Q: The target is a DUF4304 domain-containing protein from Flavobacteriaceae.

Target sequence: MNDQVIFNLEVNKLLKNKFKAENWSGVSPVFYKNDTSNLVKCIEIRKSVKQDNFYCYLSLYSNFKNSNAPKKLMDSNKQIFLVTLTPNKVTDTSYYWPLKENKAFNENQIHLLWEAITNHGEAFFNRFNNFPEPFLHIRPTDFKHGNVKLFNTYEVYNQFNYMNFLKEIYISLNEIDMATSFSKLAIETYRKKIEKNKLMTEKKYKKIIKAYLNFLDMP

Starting binder: MSEEEIEEKFPKVVKVIRRLAKHGYLTMEQVLSLIFMLQDSPKLLKLFYKIVSSTNDLKEIRYYFEPYL

Structure prediction before any mutation:
Amino acid sequence: MNDQVIFNLEVNKLLKNKFKAENWSGVSPVFYKNDTSNLVKCIEIRKSVKQDNFYCYLSLYSNFKNSNAPKKLMDSNKQIFLVTLTPNKVTDTSYYWPLKENKAFNENQIHLLWEAITNHGEAFFNRFNNFPEPFLHIRPTDFKHGNVKLFNTYEVYNQFNYMNFLKEIYISLNEIDMATSFSKLAIETYRKKIEKNKLMTEKKYKKIIKAYLNFLDMP
Amino acid sequence: MSEEEIEEKFPKVVKVIRRLAKHGYLTMEQVLSLIFMLQDSPKLLKLFYKIVSSTNDLKEIRYYFEPYL
Repeated sequence: MNDQVIFNLEVNKLLKNKFKAENWSGVSPVFYKNDTSNLVKCIEIRKSVKQDNFYCYLSLYSNFKNSNAPKKLMDSNKQIFLVTLTPNKVTDTSYYWPLKENKAFNENQIHLLWEAITNHGEAFFNRFNNFPEPFLHIRPTDFKHGNVKLFNTYEVYNQFNYMNFLKEIYISLNEIDMATSFSKLAIETYRKKIEKNKLMTEKKYKKIIKAYLNFLDMP
Repeated sequence: MSEEEIEEKFPKVVKVIRRLAKHGYLTMEQVLSLIFMLQDSPKLLKLFYKIVSSTNDLKEIRYYFEPYL
């Protein structure tokens, strides 16, 4: 049995019932919570392949068009934010939790992970409790002056997904002028990214690109 | 950053993403998303470069890409 499978079984043994008690679904390596109609919260806990360590990511996915359980968490066009959980904080840099050839040490690391989840992870996710309020200050022009961060703190790896997320927020609020402004921004950005990307000029991508431009467009 | 700039400075990253797609480990939508993120984030580009430089095993590389997909 490979090290990733063994680690997942141990995380599940120690934490699955704790996650379930806090209304999280899933099993290691992916736990998720669907406590708003527009966002899916995700915690990923993964053993490194070669090194004796593991990492934990906290992420958010858009769910504006689907109220069901998130069967497609792996839809990369819906992931908006991803940050790293450490023992002491949430950060936008890599961190690896040490493991050893020592069962007691490793069980303690998983307990420390749970403490970090309940202290720092929940604090991070609770910043979305008044959704969409945290995002209503962002304007399309903010993206033209550089990358827009989450909470002015965390790097957002996919600025295009961020723009589309903001468009969908304003659609949901029936704020048509603002939604249109973000739609135009997202379309312009998408076209520029495609133009700068030789891979995307290949015939096999043409149909997907056209479908995505139609998706970004507003009536 | 353009794909040409990425290929020039970090050639292994785009090459490996193409190989993952060719072997069925990535969908076309996932390729789009990864490339867009690499165009937006020099930090992520450096991380992916370290990943693809650390191993030749496509399954291992795909494993590390999973959280971003």

A: Every structure and binding outcome here is a computational prediction, and none has been measured.

Q: What does Arg18Met + Tyr64Leu do to the starting binder?

A: Predicted binding is much weaker. In helix 1, Met18 gives up a salt bridge to target Glu202 and shifts from Leu199 to Tyr205. In helix 4, Leu64 still touches target Val49 and Tyr55 but cannot make tyrosine's hydrogen bond to the Val49 backbone. Either loss could matter.

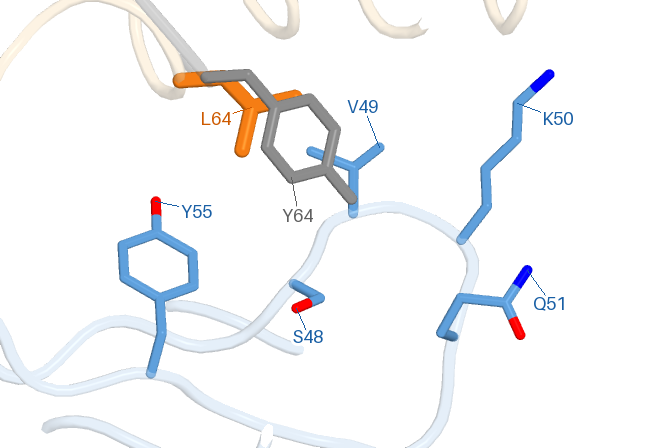
Tyr64Leu beside target Ser48, Val49 and Tyr55, with the old side chain gray, the new one orange and target residues blue. These views use one predicted model apiece and draw its polar contacts as dashes; only those that persist from model to model count as bonds in the text.

Q: And Phe36Gln + Leu47Met?

A: The modelled interface deteriorates sharply, leaving no reliable placement for the binder. Phe36, in helix 2, lies against target Phe160, Tyr190 and Lys193, a largely nonpolar patch that probably suits glutamine poorly. Leu47, in helix 3, only grazes the target.

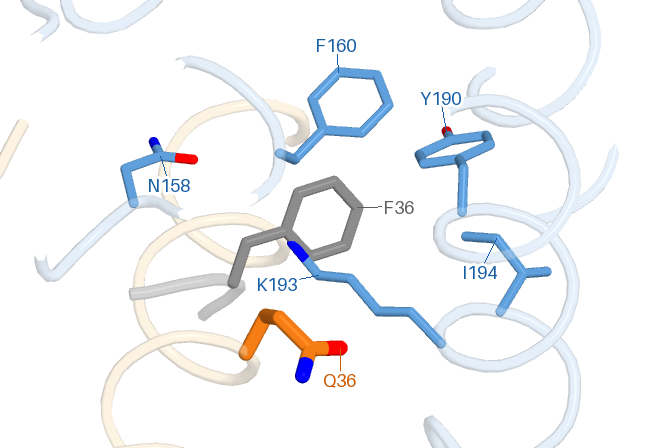
Phe36Gln with target Phe160, Tyr190 and Lys193.

Q: How does Tyr63Phe + Leu69Phe fare?

A: It is predicted to impair binding. Phe63, in helix 4, still lies along the target around Val49, but lacks the hydroxyl for a hydrogen bond to the Lys47 backbone, a plausible cost. The binder's last residue, 69, makes little contact either way.

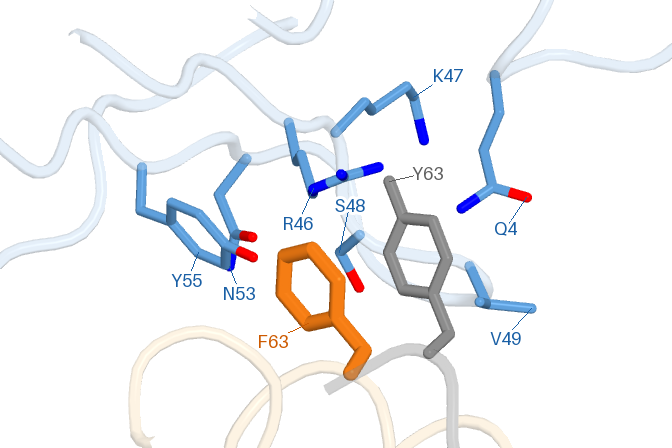
Tyr63Phe with target Gln4, Lys47 and Val49.

Q: What about Met28Asp + Glu60Asp?

A: The modelled interface improves, and this mutant becomes the running best. Asp28, in helix 2, trades contact with target Ile208 for a salt bridge to Lys204. Asp60, in helix 4, keeps the bridge to target Lys50 with a shorter side chain. The new charge pair may explain the gain, though neither change appears alone.

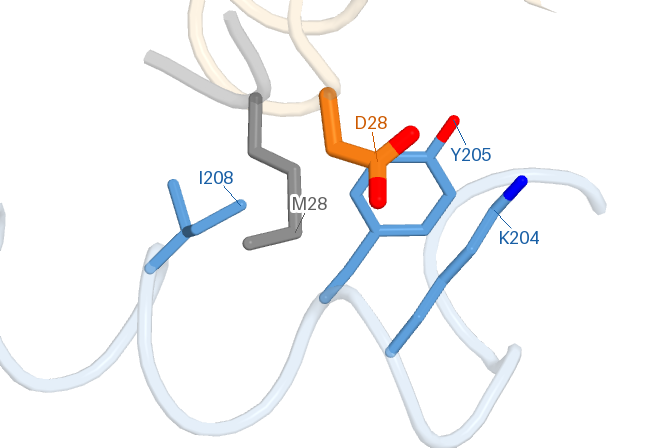
Met28Asp with target Lys204, Tyr205 and Ile208.

Q: What does Phe36Met + Leu69Asp do on that background?

A: The modelled interaction gets far weaker, and the binding arrangement becomes uncertain. Phe36 in the running best also reaches target Ile194 and Met200, and flexible methionine may fill that space less well than a ring. Leu69's backbone bonds to target Ser76, so the change there could also count.

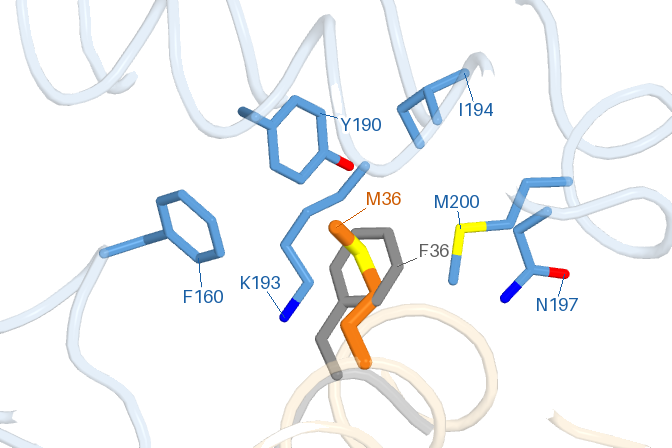
Phe36Met with target Phe160, Tyr190, Ile194 and Met200.

Q: Next, Ser41Gln + Tyr64Leu?

A: Predicted binding weakens greatly. In the loop after helix 2, Gln41 exchanges serine's hydrogen bond to target Glu155 for one to the Tyr157 backbone. Leu64 leaves target Ser48, Val49 and Tyr55 for Tyr96, again losing the bond to Val49.

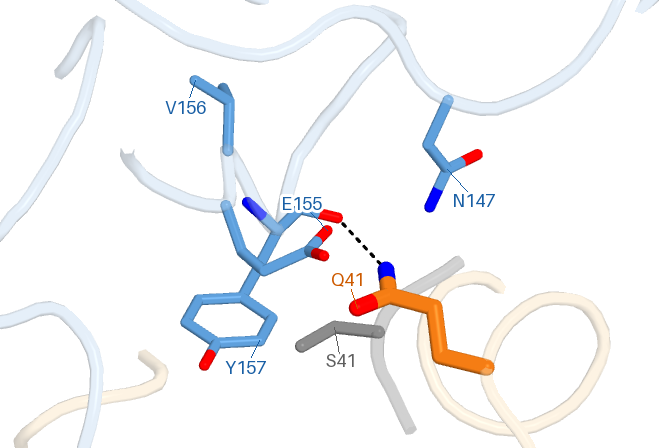
Ser41Gln with target Glu155 and Tyr157.

Q: What happens with Phe36Tyr + Met37Pro?

A: The modelled interface deteriorates severely, with no dependable binding position. Tyrosine keeps the ring at 36, but proline removes Met37's contact with target Tyr157 and Asn158 and may distort helix 2.

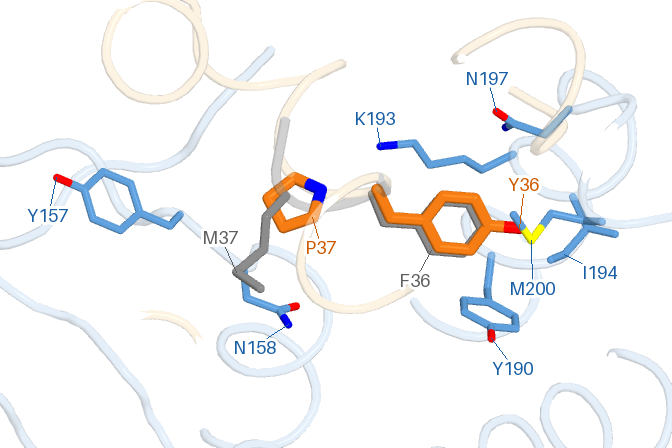
Phe36Tyr + Met37Pro laid onto the earlier design's pose, with target Tyr157, Asn158 and Tyr190.

Q: And with Phe36Thr + Asp40Thr?

A: Predicted binding is far weaker, and the binder's placement is unresolved. Threonine is much smaller than Phe36, and cannot replace Asp40's salt bridge to target Lys193. Two branched threonines may also destabilize helix 2.

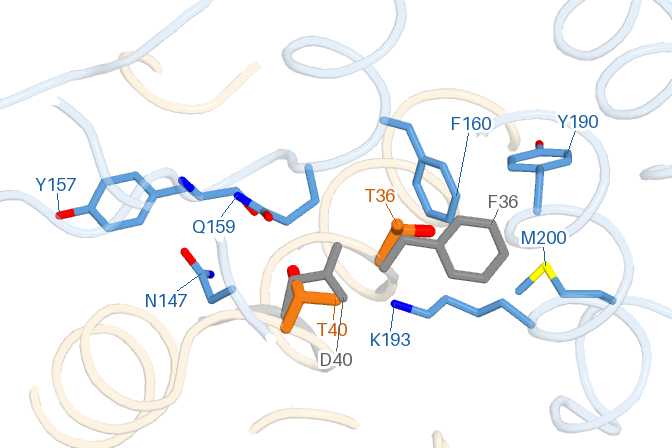
Phe36Thr + Asp40Thr laid onto the earlier design's pose, with target Gln159, Phe160 and Lys193.

Q: How about Glu3Gln + Phe36His?

A: This mutant is predicted to impair binding heavily, and yields no trustworthy complex. Glu3, in helix 1, bonds to the backbone of target Leu199, which glutamine could in principle also do. The smaller, more polar ring at 36 is the likelier problem.

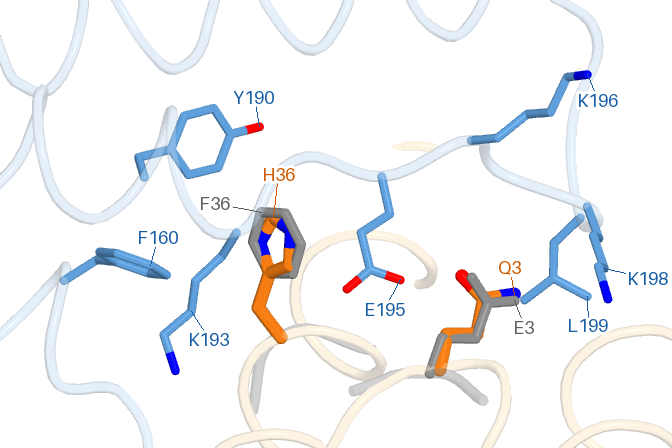
Glu3Gln + Phe36His with target Phe160, Tyr190 and Leu199.

Q: What comes of Arg18Glu + Gln39Glu?

A: Predicted binding is stronger, so both changes enter the running best. In helix 2, Glu39 replaces a hydrogen bond to target Asn197 with a salt bridge to Lys193, which binder Asp40 also engages. Glu18 only brushes target Leu199, where arginine rested. Added negative charge plausibly suits this lysine-rich stretch, but the two contributions cannot be separated.

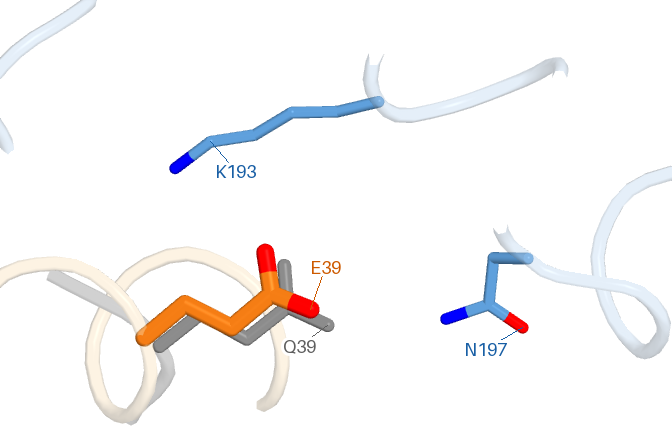
Gln39Glu with target Lys193 and Asn197.

Q: What is the effect of Ile51Met + Tyr63Gln?

A: The modelled interaction gets weaker. Gln63 keeps target Val49 but loses Gln4 and the bond to the Lys47 backbone, suggesting that polarity without tyrosine's reach is insufficient. Met51, in helix 3, just skims target Tyr57, where isoleucine had no lasting contact.

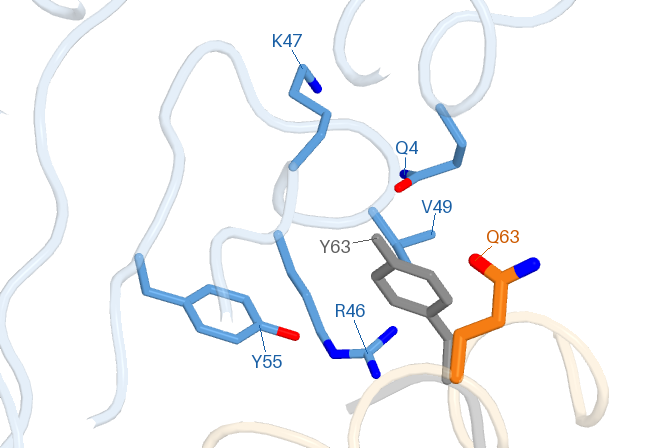
Tyr63Gln with target Gln4, Lys47 and Val49.

Q: And Lys43Ala + Asp60Gln?

A: The modelled interface deteriorates markedly. In helix 3, Ala43 loses lysine's salt bridge to target Asp92 and most contact with Glu155. Gln60 still touches target Val49 and Lys50, but has no charge to pair with the lysine. Both lost bridges probably contribute.

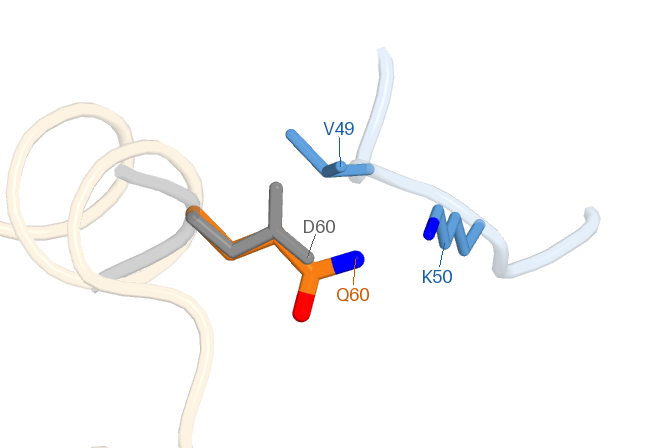
Asp60Gln with target Val49 and Lys50.

Q: What does Tyr63Gln + Tyr64Phe give?

A: Much weaker predicted binding. Gln63 bonds to target Gln4 instead of the Lys47 backbone. Phe64 loses the Val49 bond and only grazes target Tyr55 and Tyr57. The tyrosine hydroxyls may be what holds helix 4 against this strand and loop.

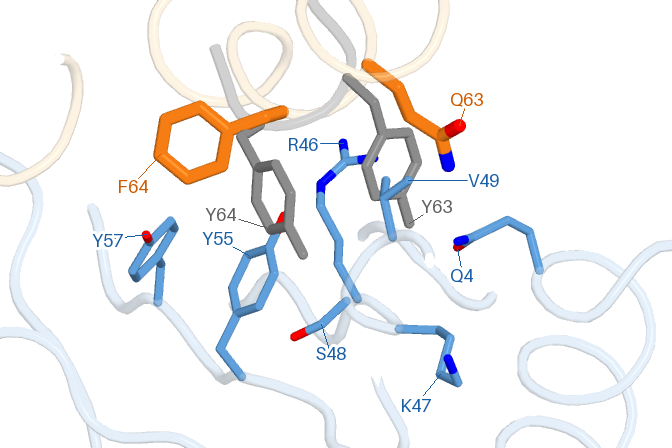
Tyr63Gln + Tyr64Phe with target Gln4, Lys47, Val49 and Tyr55.

Q: How does Glu39Asp + Lys43His do?

A: The modelled interaction gets much weaker. Asp39 keeps the charge but loses the bridge to target Lys193, apparently being too short. His43, shorter than lysine and mostly neutral, no longer holds target Asp92 or Glu155.

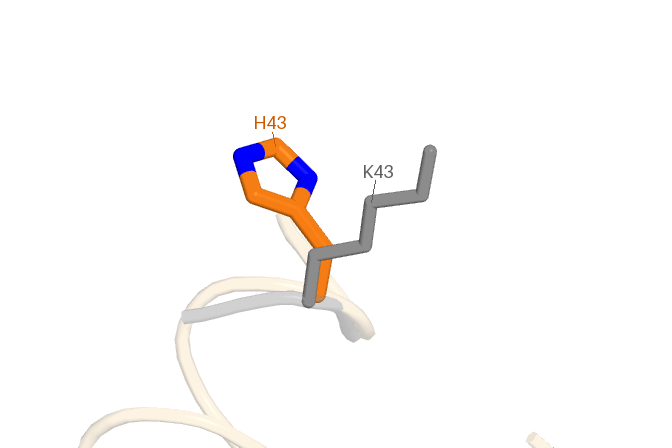
Lys43His, with the old binder laid onto the new pose and no target residue near enough to draw.

Q: And Glu39Lys + Lys43Ala?

A: Predicted binding is drastically weaker, with no credible docking arrangement. Lys39 would put a positive charge beside target Lys193, while Ala43 cannot pair with target Asp92. Repulsion on top of lost attraction is a reasonable explanation.

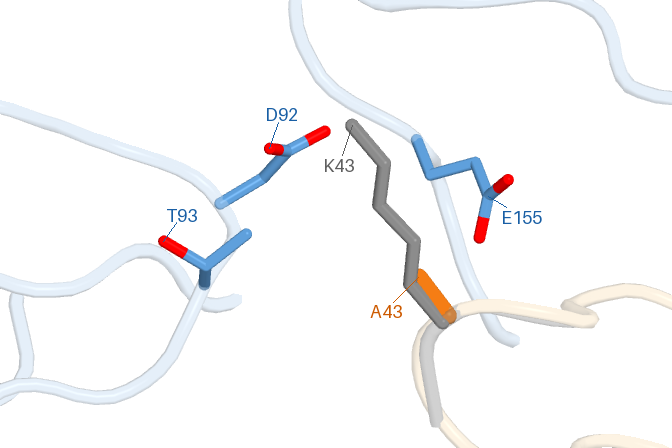
Lys43Ala laid onto the earlier design's pose, with target Asp92, Thr93 and Glu155.

Q: What about Phe36Tyr + Asp40Phe?

A: The modelled interface deteriorates. Tyr36 still meets target Phe160 and Tyr190, so this ring can be accommodated, which points toward proline in the earlier Phe36Tyr mutant. Phe40 lies against target Gln159, Phe160 and Lys193, but forfeits the salt bridge and the bond to the Gln159 backbone. Extra nonpolar contact seemingly does not compensate.

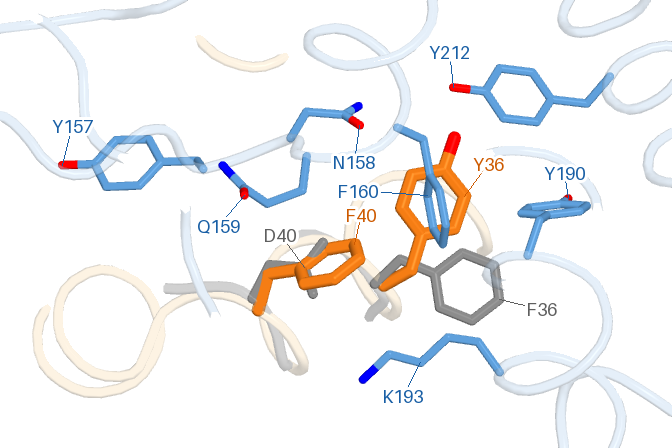
Phe36Tyr + Asp40Phe with target Gln159, Phe160, Tyr190 and Lys193.

Q: What does Leu47Ala + Tyr64Phe do?

A: It is predicted to impair binding. Binder position 47 is peripheral before and after. Phe64 leaves target Ser48, Val49 and Tyr55, loses the hydrogen bond and only brushes Tyr96, again suggesting that the hydroxyl positions the ring.

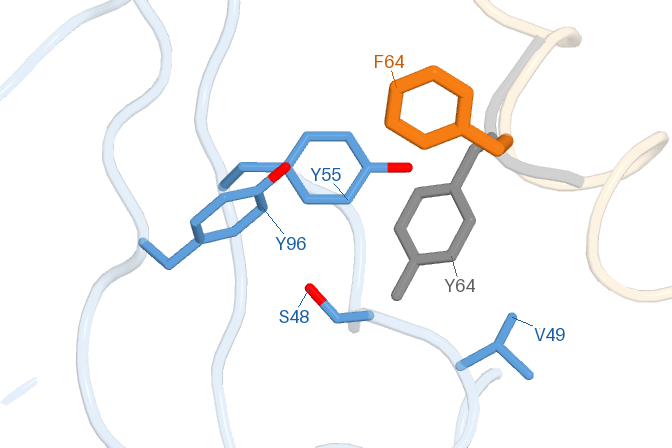
Tyr64Phe with target Ser48, Val49, Tyr55 and Tyr96.

Q: Which design is best overall?

A: The one carrying Arg18Glu + Met28Asp + Gln39Glu + Glu60Asp. Its predicted binding is far stronger than the starting binder's, and its interface is modelled with confidence.

Final binder: MSEEEIEEKFPKVVKVIERLAKHGYLTDEQVLSLIFMLEDSPKLLKLFYKIVSSTNDLKDIRYYFEPYL

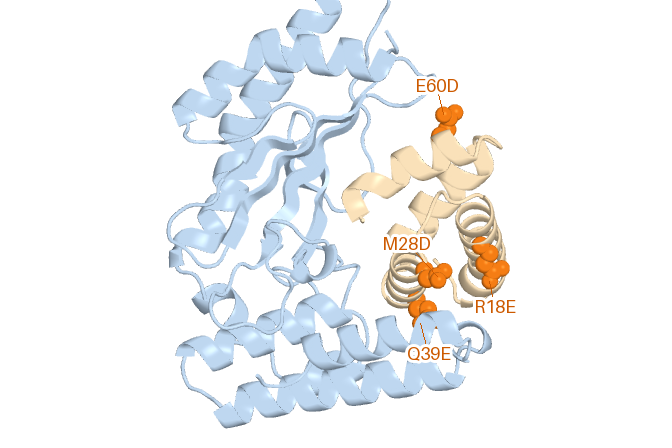
The final complex, with the target pale blue, the binder pale orange and side chains that differ from the start as orange spheres.

Q: What does this target want from a binder?

A: The predictions favor a nonpolar anchor flanked by matched charges, though paired changes leave each position's share uncertain. Binder Phe36 fills the patch at target Phe160, Tyr190 and Ile194, supported by binder Leu32 and Met37. Acidic side chains meet the target's lysines: Asp28 with Lys204, the longer Glu39 alongside Asp40 with Lys193, and Asp60 with Lys50. Binder Lys43 supplies the opposite charge for target Asp92, and binder Tyr63 and Tyr64 bond to the target backbone at Lys47 and Val49.

The predictions argue against smaller, polar or flexible replacements at 36, proline in helix 2, removing or reversing the paired charges, shortening Glu39, and replacing either of those tyrosines, even with phenylalanine.